Substitutions in a minibinder against a PSMD12/CSN4-like domain

The target was a PSMD12/CSN4-like N-terminal domain-containing protein from Rhabditida, possibly represented here by a single domain.

Target sequence: MDVDYESQVDEAIPKANAIAAKGDVAGALDSLANLEKLSRLGSDMKSNTRIVQHMVKLCFEGKKWDLLNDTILTLSKKRLIIKMAIAKMVRDACEMVEKMPNEELKMKLVDTLRTVTAGKVSAVARFFFLLYT

Starting 65-residue minibinder: QELSEEELRQNMEIILLVVQPFEEGGDDDEDAMIAALEELAKENPSPNMKRLIRRFIRFLREERQ

Backbone model:
């Protein structure tokens, strides 16, 4: 019987959402951390991308701006990163820039994205960041 | 010319899928990636998609510098 991370992701996301809905976004991220690692090390690109995108979404929707920036940086620095996951994370975060509540937070997120895209990331991620700048 | 945010996301998703094998699977020839993007442009995509592809090809060529 094959282990299917997609099924585990399907189950983990509602649980993380429930934790975040109580205001504990950091705890919601913690609930996804092991599955993020397993999917990345197992080269399950689809599952890892879903988890990475959801972790960033939880920070943004929970309005945890420091955690948002920290999460983007941390995920971009993991060993054996999956470039598709980081590209989609960067795309999502670029779209969040226009939705930030003030200029200081916009600039902080842009600085975070500049740091991430200065490293070796997919050309699509770098291009999407360029479209925003 | 004008893209909704959802249309832009969908178009970028397609571009990502086309280029992914060249980025994840090993060293790629930038010319091969551009050729794949040119084939995508020929498959009757919308004018907005053609403009986005052309812009991405230009970006790839300028990064070669």
């Amino acid at each position: 019987m094959d282990v299917d991370y997609e099924s585990q992701v399907d189950e983990a996301i509602p649980k993380a959402n429930a934790i975040a809905a109580k205001g504990d976004v950091a705890g919601a991220l913690d609930s996804l951390a092991n599955l993020e690692k397993l999917s990345r090390l197992g080269s399950d690109m689809k599952s890892n991308t879903r988890i990475v995108q959801h972790m960033v979404k939880l920070c943004f929707e929970g309005k945890k701006w420091d955690l948002l920036n920290d999460t983007i940086l941390t995920l971009s620095k993991k060993r054996l990163i999956i470039k598709m996951a980081i590209a989609k994370m960067v795309r999502d975060a670029c779209e969040m820039v226009e939705k930030m509540p003030n200029e200081e937070l916009k600039m902080k997120l842009v600085d975070t994205l500049r740091t991430v895209t200065a490293g070796k990331v997919s050309a699509v991620a770098r291009f999407f960041f360029l479209l925003y700048t | 010319q004008e893209l909704s945010e959802e249309e832009l996301r969908q178009n970028m998703e397609i571009i990502l899928l086309v280029v992914q094998p060249f980025e994840e699977g090993g060293d790629d020839d930038e010319d091969a990636m551009i050729a794949a993007l040119e084939e995508l442009a020929k498959e009757n995509p919308s004018p907005n998609m053609k403009r986005l592809i052309r812009r991405f090809i230009r970006f790839l060529r300028e990064e070669r510098q």

The target site was mostly helical. It offered a hydrophobic surface (Ala123, Val124, Phe127, Phe128, Leu130, Leu131) beside Arg126, a charged patch (Lys88, Arg91, Asp92, Glu95), and a region around Met45, Lys83, Met84 and Ser122. The binder met it with helices 1 and 3. All structures and outcomes here were computed, and none was measured. Each mutant was compared with the parent sequence, meaning the best design up to that point, and substitutions always refer to the binder.

Mutant 1. Upon p.Arg9Tyr and p.Gln20Tyr, the complex was predicted to form far less readily. Binder Arg9 had formed salt bridges with target Asp92 and Glu95, despite lying near the like-charged Arg91. Tyr9 only packed against Arg91 and Glu95, while Tyr20 kept the glutamine's contacts with target Met45 and Met84. Lost charge pairing was a likely cause, although the bulkier residue at 20 may have contributed.

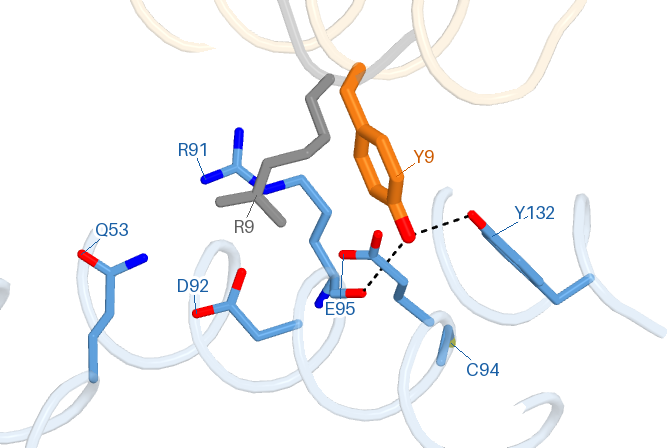
Close-up of p.Arg9Tyr near target Arg91, Asp92 and Glu95, with the old side chain gray, the new one orange and target residues blue. These views use one predicted model apiece and draw its polar contacts as dashes; the discussion ignores those that don't recur across predictions.

Mutant 2. The modelled interface after p.Leu52Arg and p.Glu63Ile was much less stable. In helix 3, Leu52 had rested on target Phe127 and Leu131, and Glu63 had paired with target Arg126. The mutant could not be placed reliably, but putting a charge on a hydrophobic surface and removing a salt bridge were both plausible liabilities.

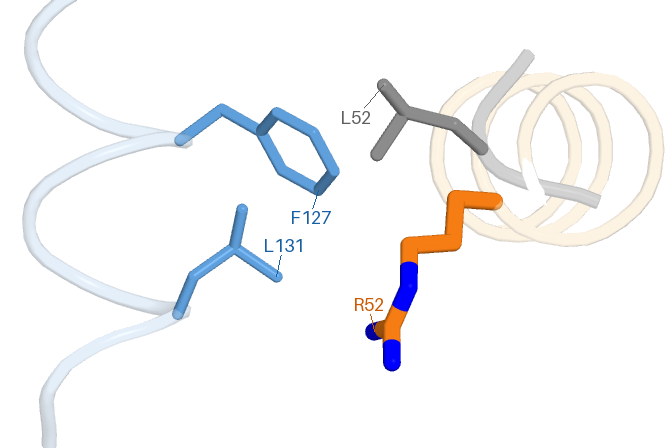
p.Leu52Arg overlaid on the parent's pose, with target Phe127 and Leu131.

Mutant 3. Introduced together, p.Leu16Ala and p.Arg55Leu were a major setback for predicted binding. Leu16 had lain against target Lys88 and Val124, and Arg55 against target Phe127 and Leu131. No dependable binding mode emerged. Since leucine should suit the nonpolar surface facing 55, a cavity left by alanine at 16 seemed the likelier problem.

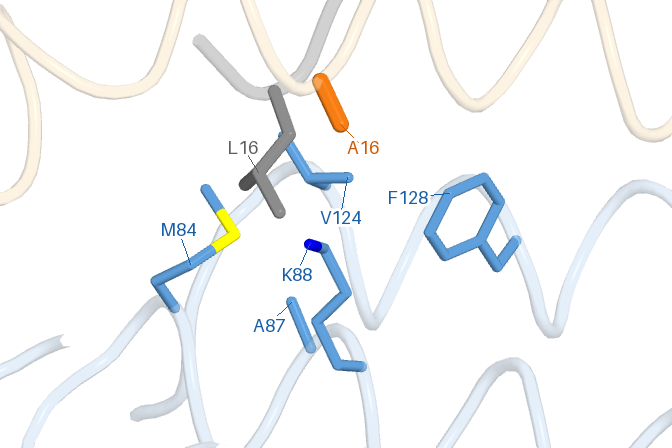
p.Leu16Ala with target Met84, Ala87, Lys88, Val124 and Phe128.

Mutant 4. Predicted affinity for the p.Ile15Leu and p.Arg55Ser variant went up. Ile15 had made no consistent contact, whereas Leu15 reached target Phe127. Ser55 still touched Phe127 but gave up Leu131, and binder Leu16 gained target Phe128. Better aromatic packing or removal of a bulky charge from the hydrophobic surface could have explained the gain. This mutant became the parent sequence.

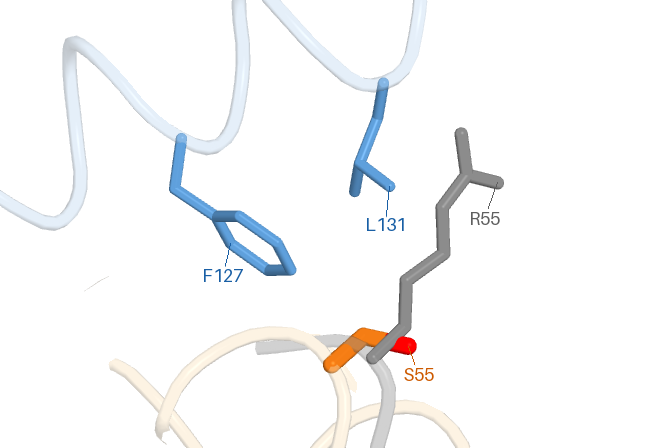
p.Arg55Ser with target Phe127 and Leu131.

Mutant 5. The binder with p.Arg9Leu and p.Phe59Glu was predicted to underperform the parent sequence by a wide margin, and its position on the target was uncertain. Leucine could not reproduce the salt bridge from Arg9 to target Glu95. Phe59 had covered target Ala123, Arg126, Phe127 and Leu130, a largely nonpolar patch where a carboxylate would probably be costly, even beside an arginine.

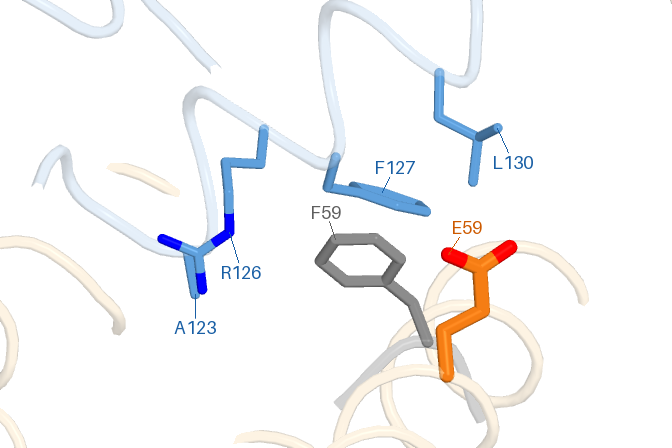
p.Phe59Glu overlaid on the parent's pose, with target Ala123, Arg126, Phe127 and Leu130.

Mutant 6. The binder bearing p.Glu23Phe and p.Phe59Tyr was expected to stick far worse than the parent sequence. Glu23 had hydrogen-bonded to target Ser122 and the Ala123 backbone, with a backbone hydrogen bond to Lys83 as well. A phenyl side chain offered no such polar bonding, and tyrosine added a hydroxyl to the hydrophobic contact at 59. Without a trustworthy pose, neither could be singled out.

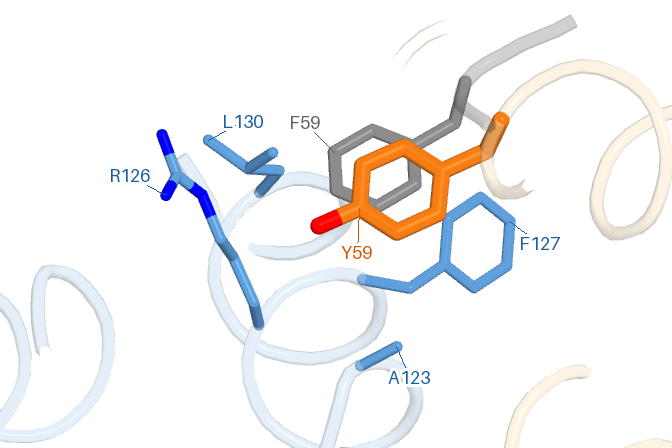
p.Phe59Tyr with target Ala123, Arg126, Phe127 and Leu130.

Mutant 7. With p.Leu15Ser and p.Leu16Gln, the modelled complex formed far less readily and had no well-defined arrangement. Leu15 had contacted target Phe127, and Leu16 had contacted target Lys88, Val124 and Phe128. Making both polar presumably stripped helix 1 of much of its hydrophobic grip.

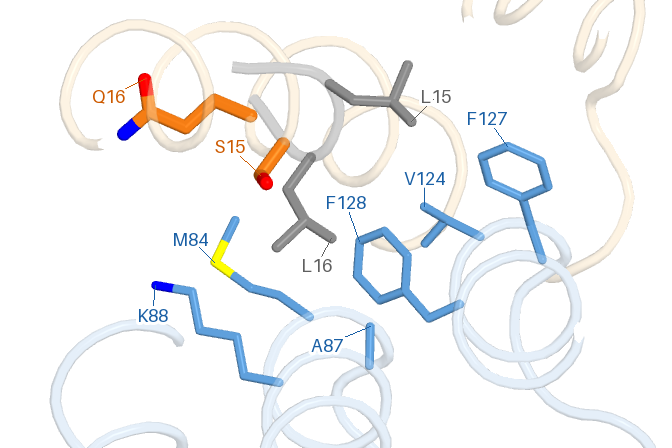
p.Leu15Ser and p.Leu16Gln overlaid on the parent's pose, with target Lys88, Val124, Phe127 and Phe128.

Mutant 8. The interface after p.Val19Ile and p.Glu23Asp was predicted to be much less stable, and the binder's placement was unreliable. Val19 had only grazed target Val124. Aspartate kept the charge at 23 but may have been too short to reach target Ser122 and the Ala123 backbone. Crowding by the larger Ile19 was also possible.

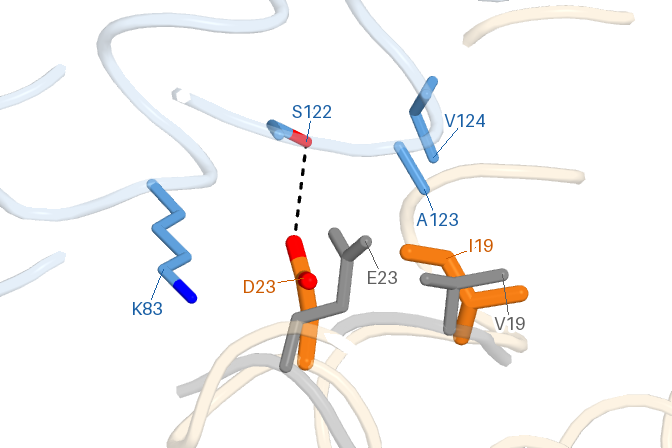
p.Glu23Asp and p.Val19Ile with target Lys83, Ser122, Ala123 and Val124.

Mutant 9. In this binder, p.Glu23Phe and p.Glu24Val were a severe setback for computed binding. Glu24 had nestled against target Met45, Ile82 and Lys83 while hydrogen-bonding to the backbone of Lys83 and Met84. No convincing pose was found, probably because nonpolar side chains at 23 and 24 could not replace the glutamates' hydrogen bonds.

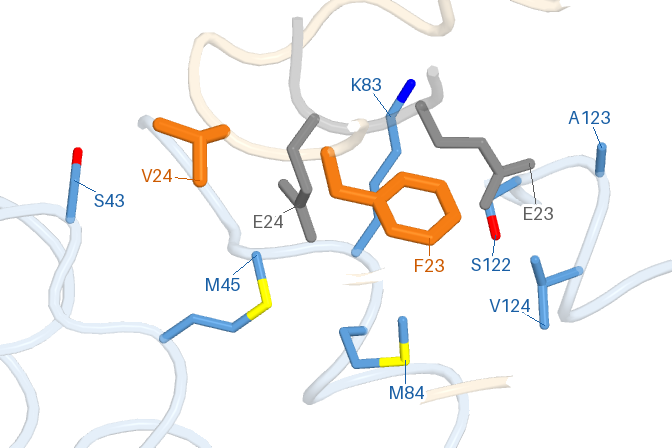
p.Glu23Phe and p.Glu24Val with target Met45, Lys83, Met84, Ser122 and Ala123.

Mutant 10. Predicted affinity for the p.Ser55Ala and p.Phe59Ala variant fell steeply, leaving its binding mode unresolved. Ser55 had touched only target Phe127, and alanine removed just its hydroxyl. Alanine at 59 removed the whole ring that had spanned target Ala123, Arg126, Phe127 and Leu130, which was probably the greater loss.

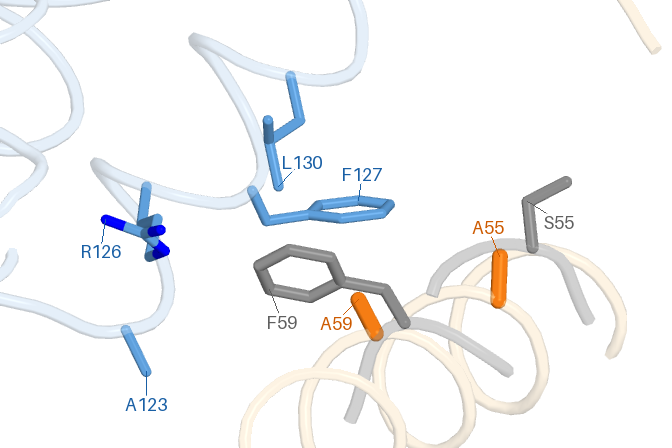
p.Phe59Ala and p.Ser55Ala with target Ala123, Arg126, Phe127 and Leu130.

Mutant 11. The binder with p.Glu13Asp and p.Arg54Glu was predicted to outbind the parent sequence. Glu13 had bridged target Lys88 and Arg91, while the shorter Asp13 paired only with Arg91. Binder Arg9 gained a backbone hydrogen bond to Arg91, and Glu23 lost its own to target Lys83. Position 54 made no lasting contact before or after. These exchanges did not clearly explain the gain, though a better fit around Arg91 or the more negative overall charge may have helped. Both substitutions were carried into the new parent sequence.

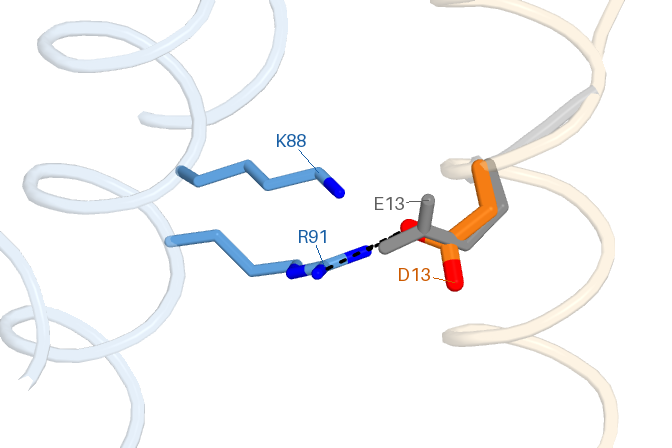
p.Glu13Asp with target Lys88 and Arg91.

Mutant 12. The binder bearing p.Leu16Ile and p.Gln20Met was expected to stick less well than the parent sequence. Ile16 kept the leucine's partners and added target Met84, while Met20 traded target Met45 for Lys83. Elsewhere, binder Arg9 and Leu15 gained packing on target Arg91 and Val124, respectively, but Val19 lost Val124 and Glu24 lost Ile82. The reshuffling suggested that helix 1 sat slightly differently, without benefit from the extra hydrophobicity.

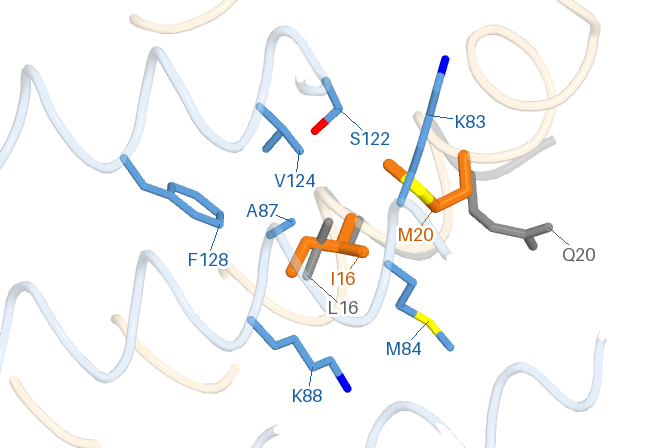
p.Leu16Ile and p.Gln20Met with target Lys83, Met84, Lys88, Val124 and Phe128.

Mutant 13. Upon p.Glu6Ala and p.Glu30Val, the complex was predicted to form about as readily as before. Neither position, in helices 1 and 2 respectively, engaged the target in either design. Binder Glu23 gained packing on target Lys83, while Leu15, Val19 and Phe56 lost contact with target Phe127, Val124 and Ala123, respectively. Those contacts could apparently shift at little net cost. The parent sequence was retained.

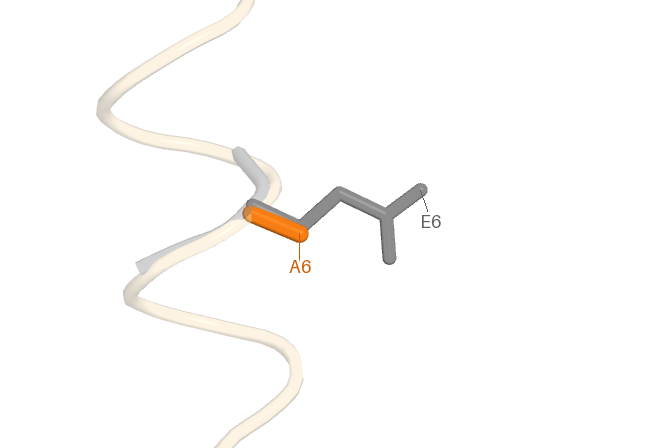
p.Glu6Ala, with no target residue near enough to be drawn.

Mutant 14. The computed interface after p.Gln20Met and p.Lys50Arg was less stable. Met20 met target Met45 and Met84 just as glutamine had, position 50 stayed off the interface, and binder Glu23 regained its backbone hydrogen bond to target Lys83. The contacts did not account for the decline, although its recurrence with Met20 hinted that glutamine's polar amide was preferred.

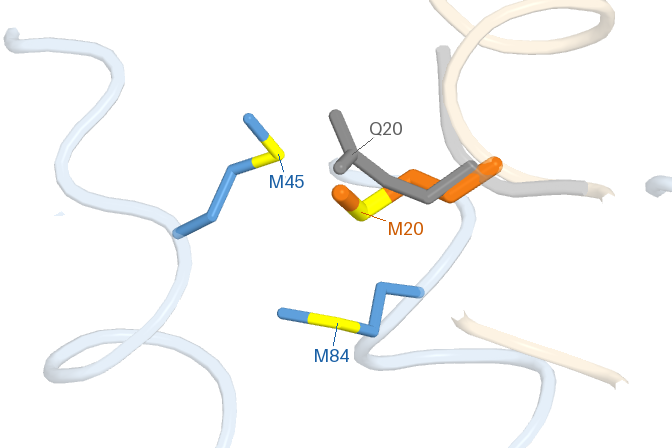
p.Gln20Met with target Met45 and Met84.

Mutant 15. Together, p.Leu8Glu and p.Phe59Leu were a large setback for predicted binding. Glu8 lost the leucine's faint contact with target Tyr132. Leu59 held on to target Phe127 and Leu130 but no longer reached Arg126. Among other shifts, binder Leu52 lost Phe127 and Val19 lost Val124. Hydrophobicity alone seemed insufficient at 59, where a flat ring could also lie against the arginine.

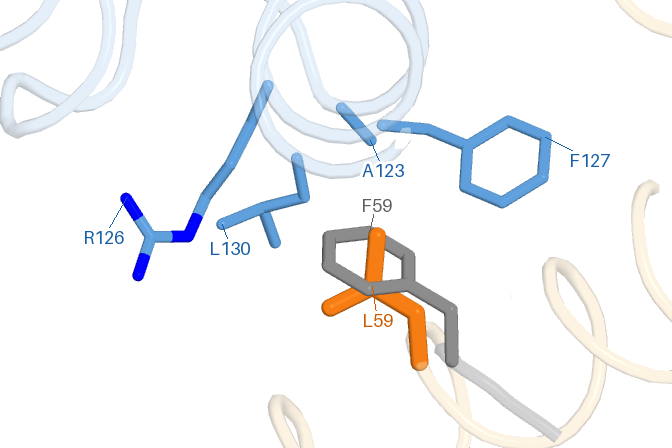
p.Phe59Leu with target Ala123, Arg126, Phe127 and Leu130.

Mutant 16. Predicted affinity for the p.Leu16Ile and p.Phe56Leu variant went down. Ile16 gained target Met84 and Ala87 but lost Val124. Phe56 had covered target Ala123, Val124 and Phe127, whereas Leu56 reached only Phe127. Binder Val19 also left Val124, Leu15 left Phe127, and Glu5 approached the like-charged target Glu95. Poorer coverage around Val124 was a plausible cause.

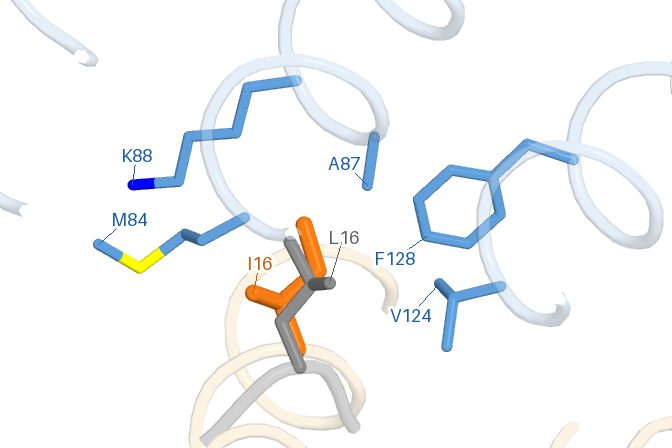
p.Leu16Ile with target Met84, Ala87, Lys88, Val124 and Phe128.

Mutant 17. The binder with p.Asp13Ser and p.Asp28Gln fell far short of the parent sequence in predicted binding. Ser13 replaced the salt bridge to target Arg91 with a hydrogen bond, and binder Arg9 lost its backbone bond to that residue. In the loop, Gln28 lost the aspartate's marginal contact with target Lys83. Removing acids from beside basic residues probably caused the drop, most plausibly at 13.

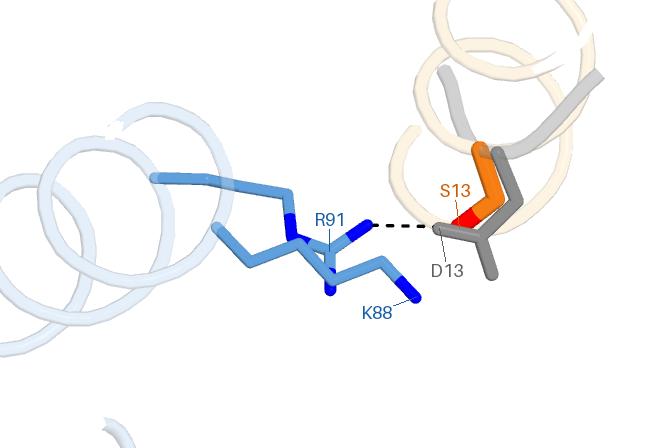
p.Asp13Ser with target Lys88 and Arg91.

The best design overall was mutant 11, carrying p.Glu13Asp, p.Ile15Leu, p.Arg54Glu and p.Arg55Ser. Its predicted binding was far better than that of the starting design, and its interface was modelled with confidence.

Final sequence: QELSEEELRQNMDILLLVVQPFEEGGDDDEDAMIAALEELAKENPSPNMKRLIESFIRFLREERQ

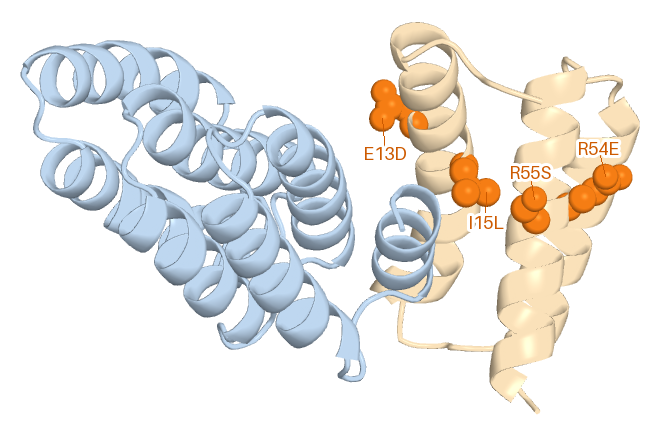
The final complex, with the target pale blue, the binder pale orange and side chains that differ from the start as orange spheres.

Because substitutions came in pairs, the preferences of individual positions remained inferences. The predictions favored hydrophobic coverage of target Val124, Phe127, Phe128, Leu130 and Leu131, supplied by binder Met12, Leu15, Leu16 and Leu52 and by phenylalanines at 56 and 59, with a small serine at 55. Around this core they favored Arg9 against target Asp92 and Glu95, an acid at 13 against Arg91, and Glu63 against Arg126. Glutamine suited position 20 beside target Met45 and Met84, and full-length glutamates suited 23 and 24, where they could reach the target backbone.

The predictions argued against replacing Leu16 or Phe59, even conservatively, against adding polar or charged groups at 15, 16, 52 or 59, and against exchanging the polar residues at 9, 20, 23, 24 and 63 for hydrophobic ones. Positions 6 and 30, away from the target, appeared tolerant of change.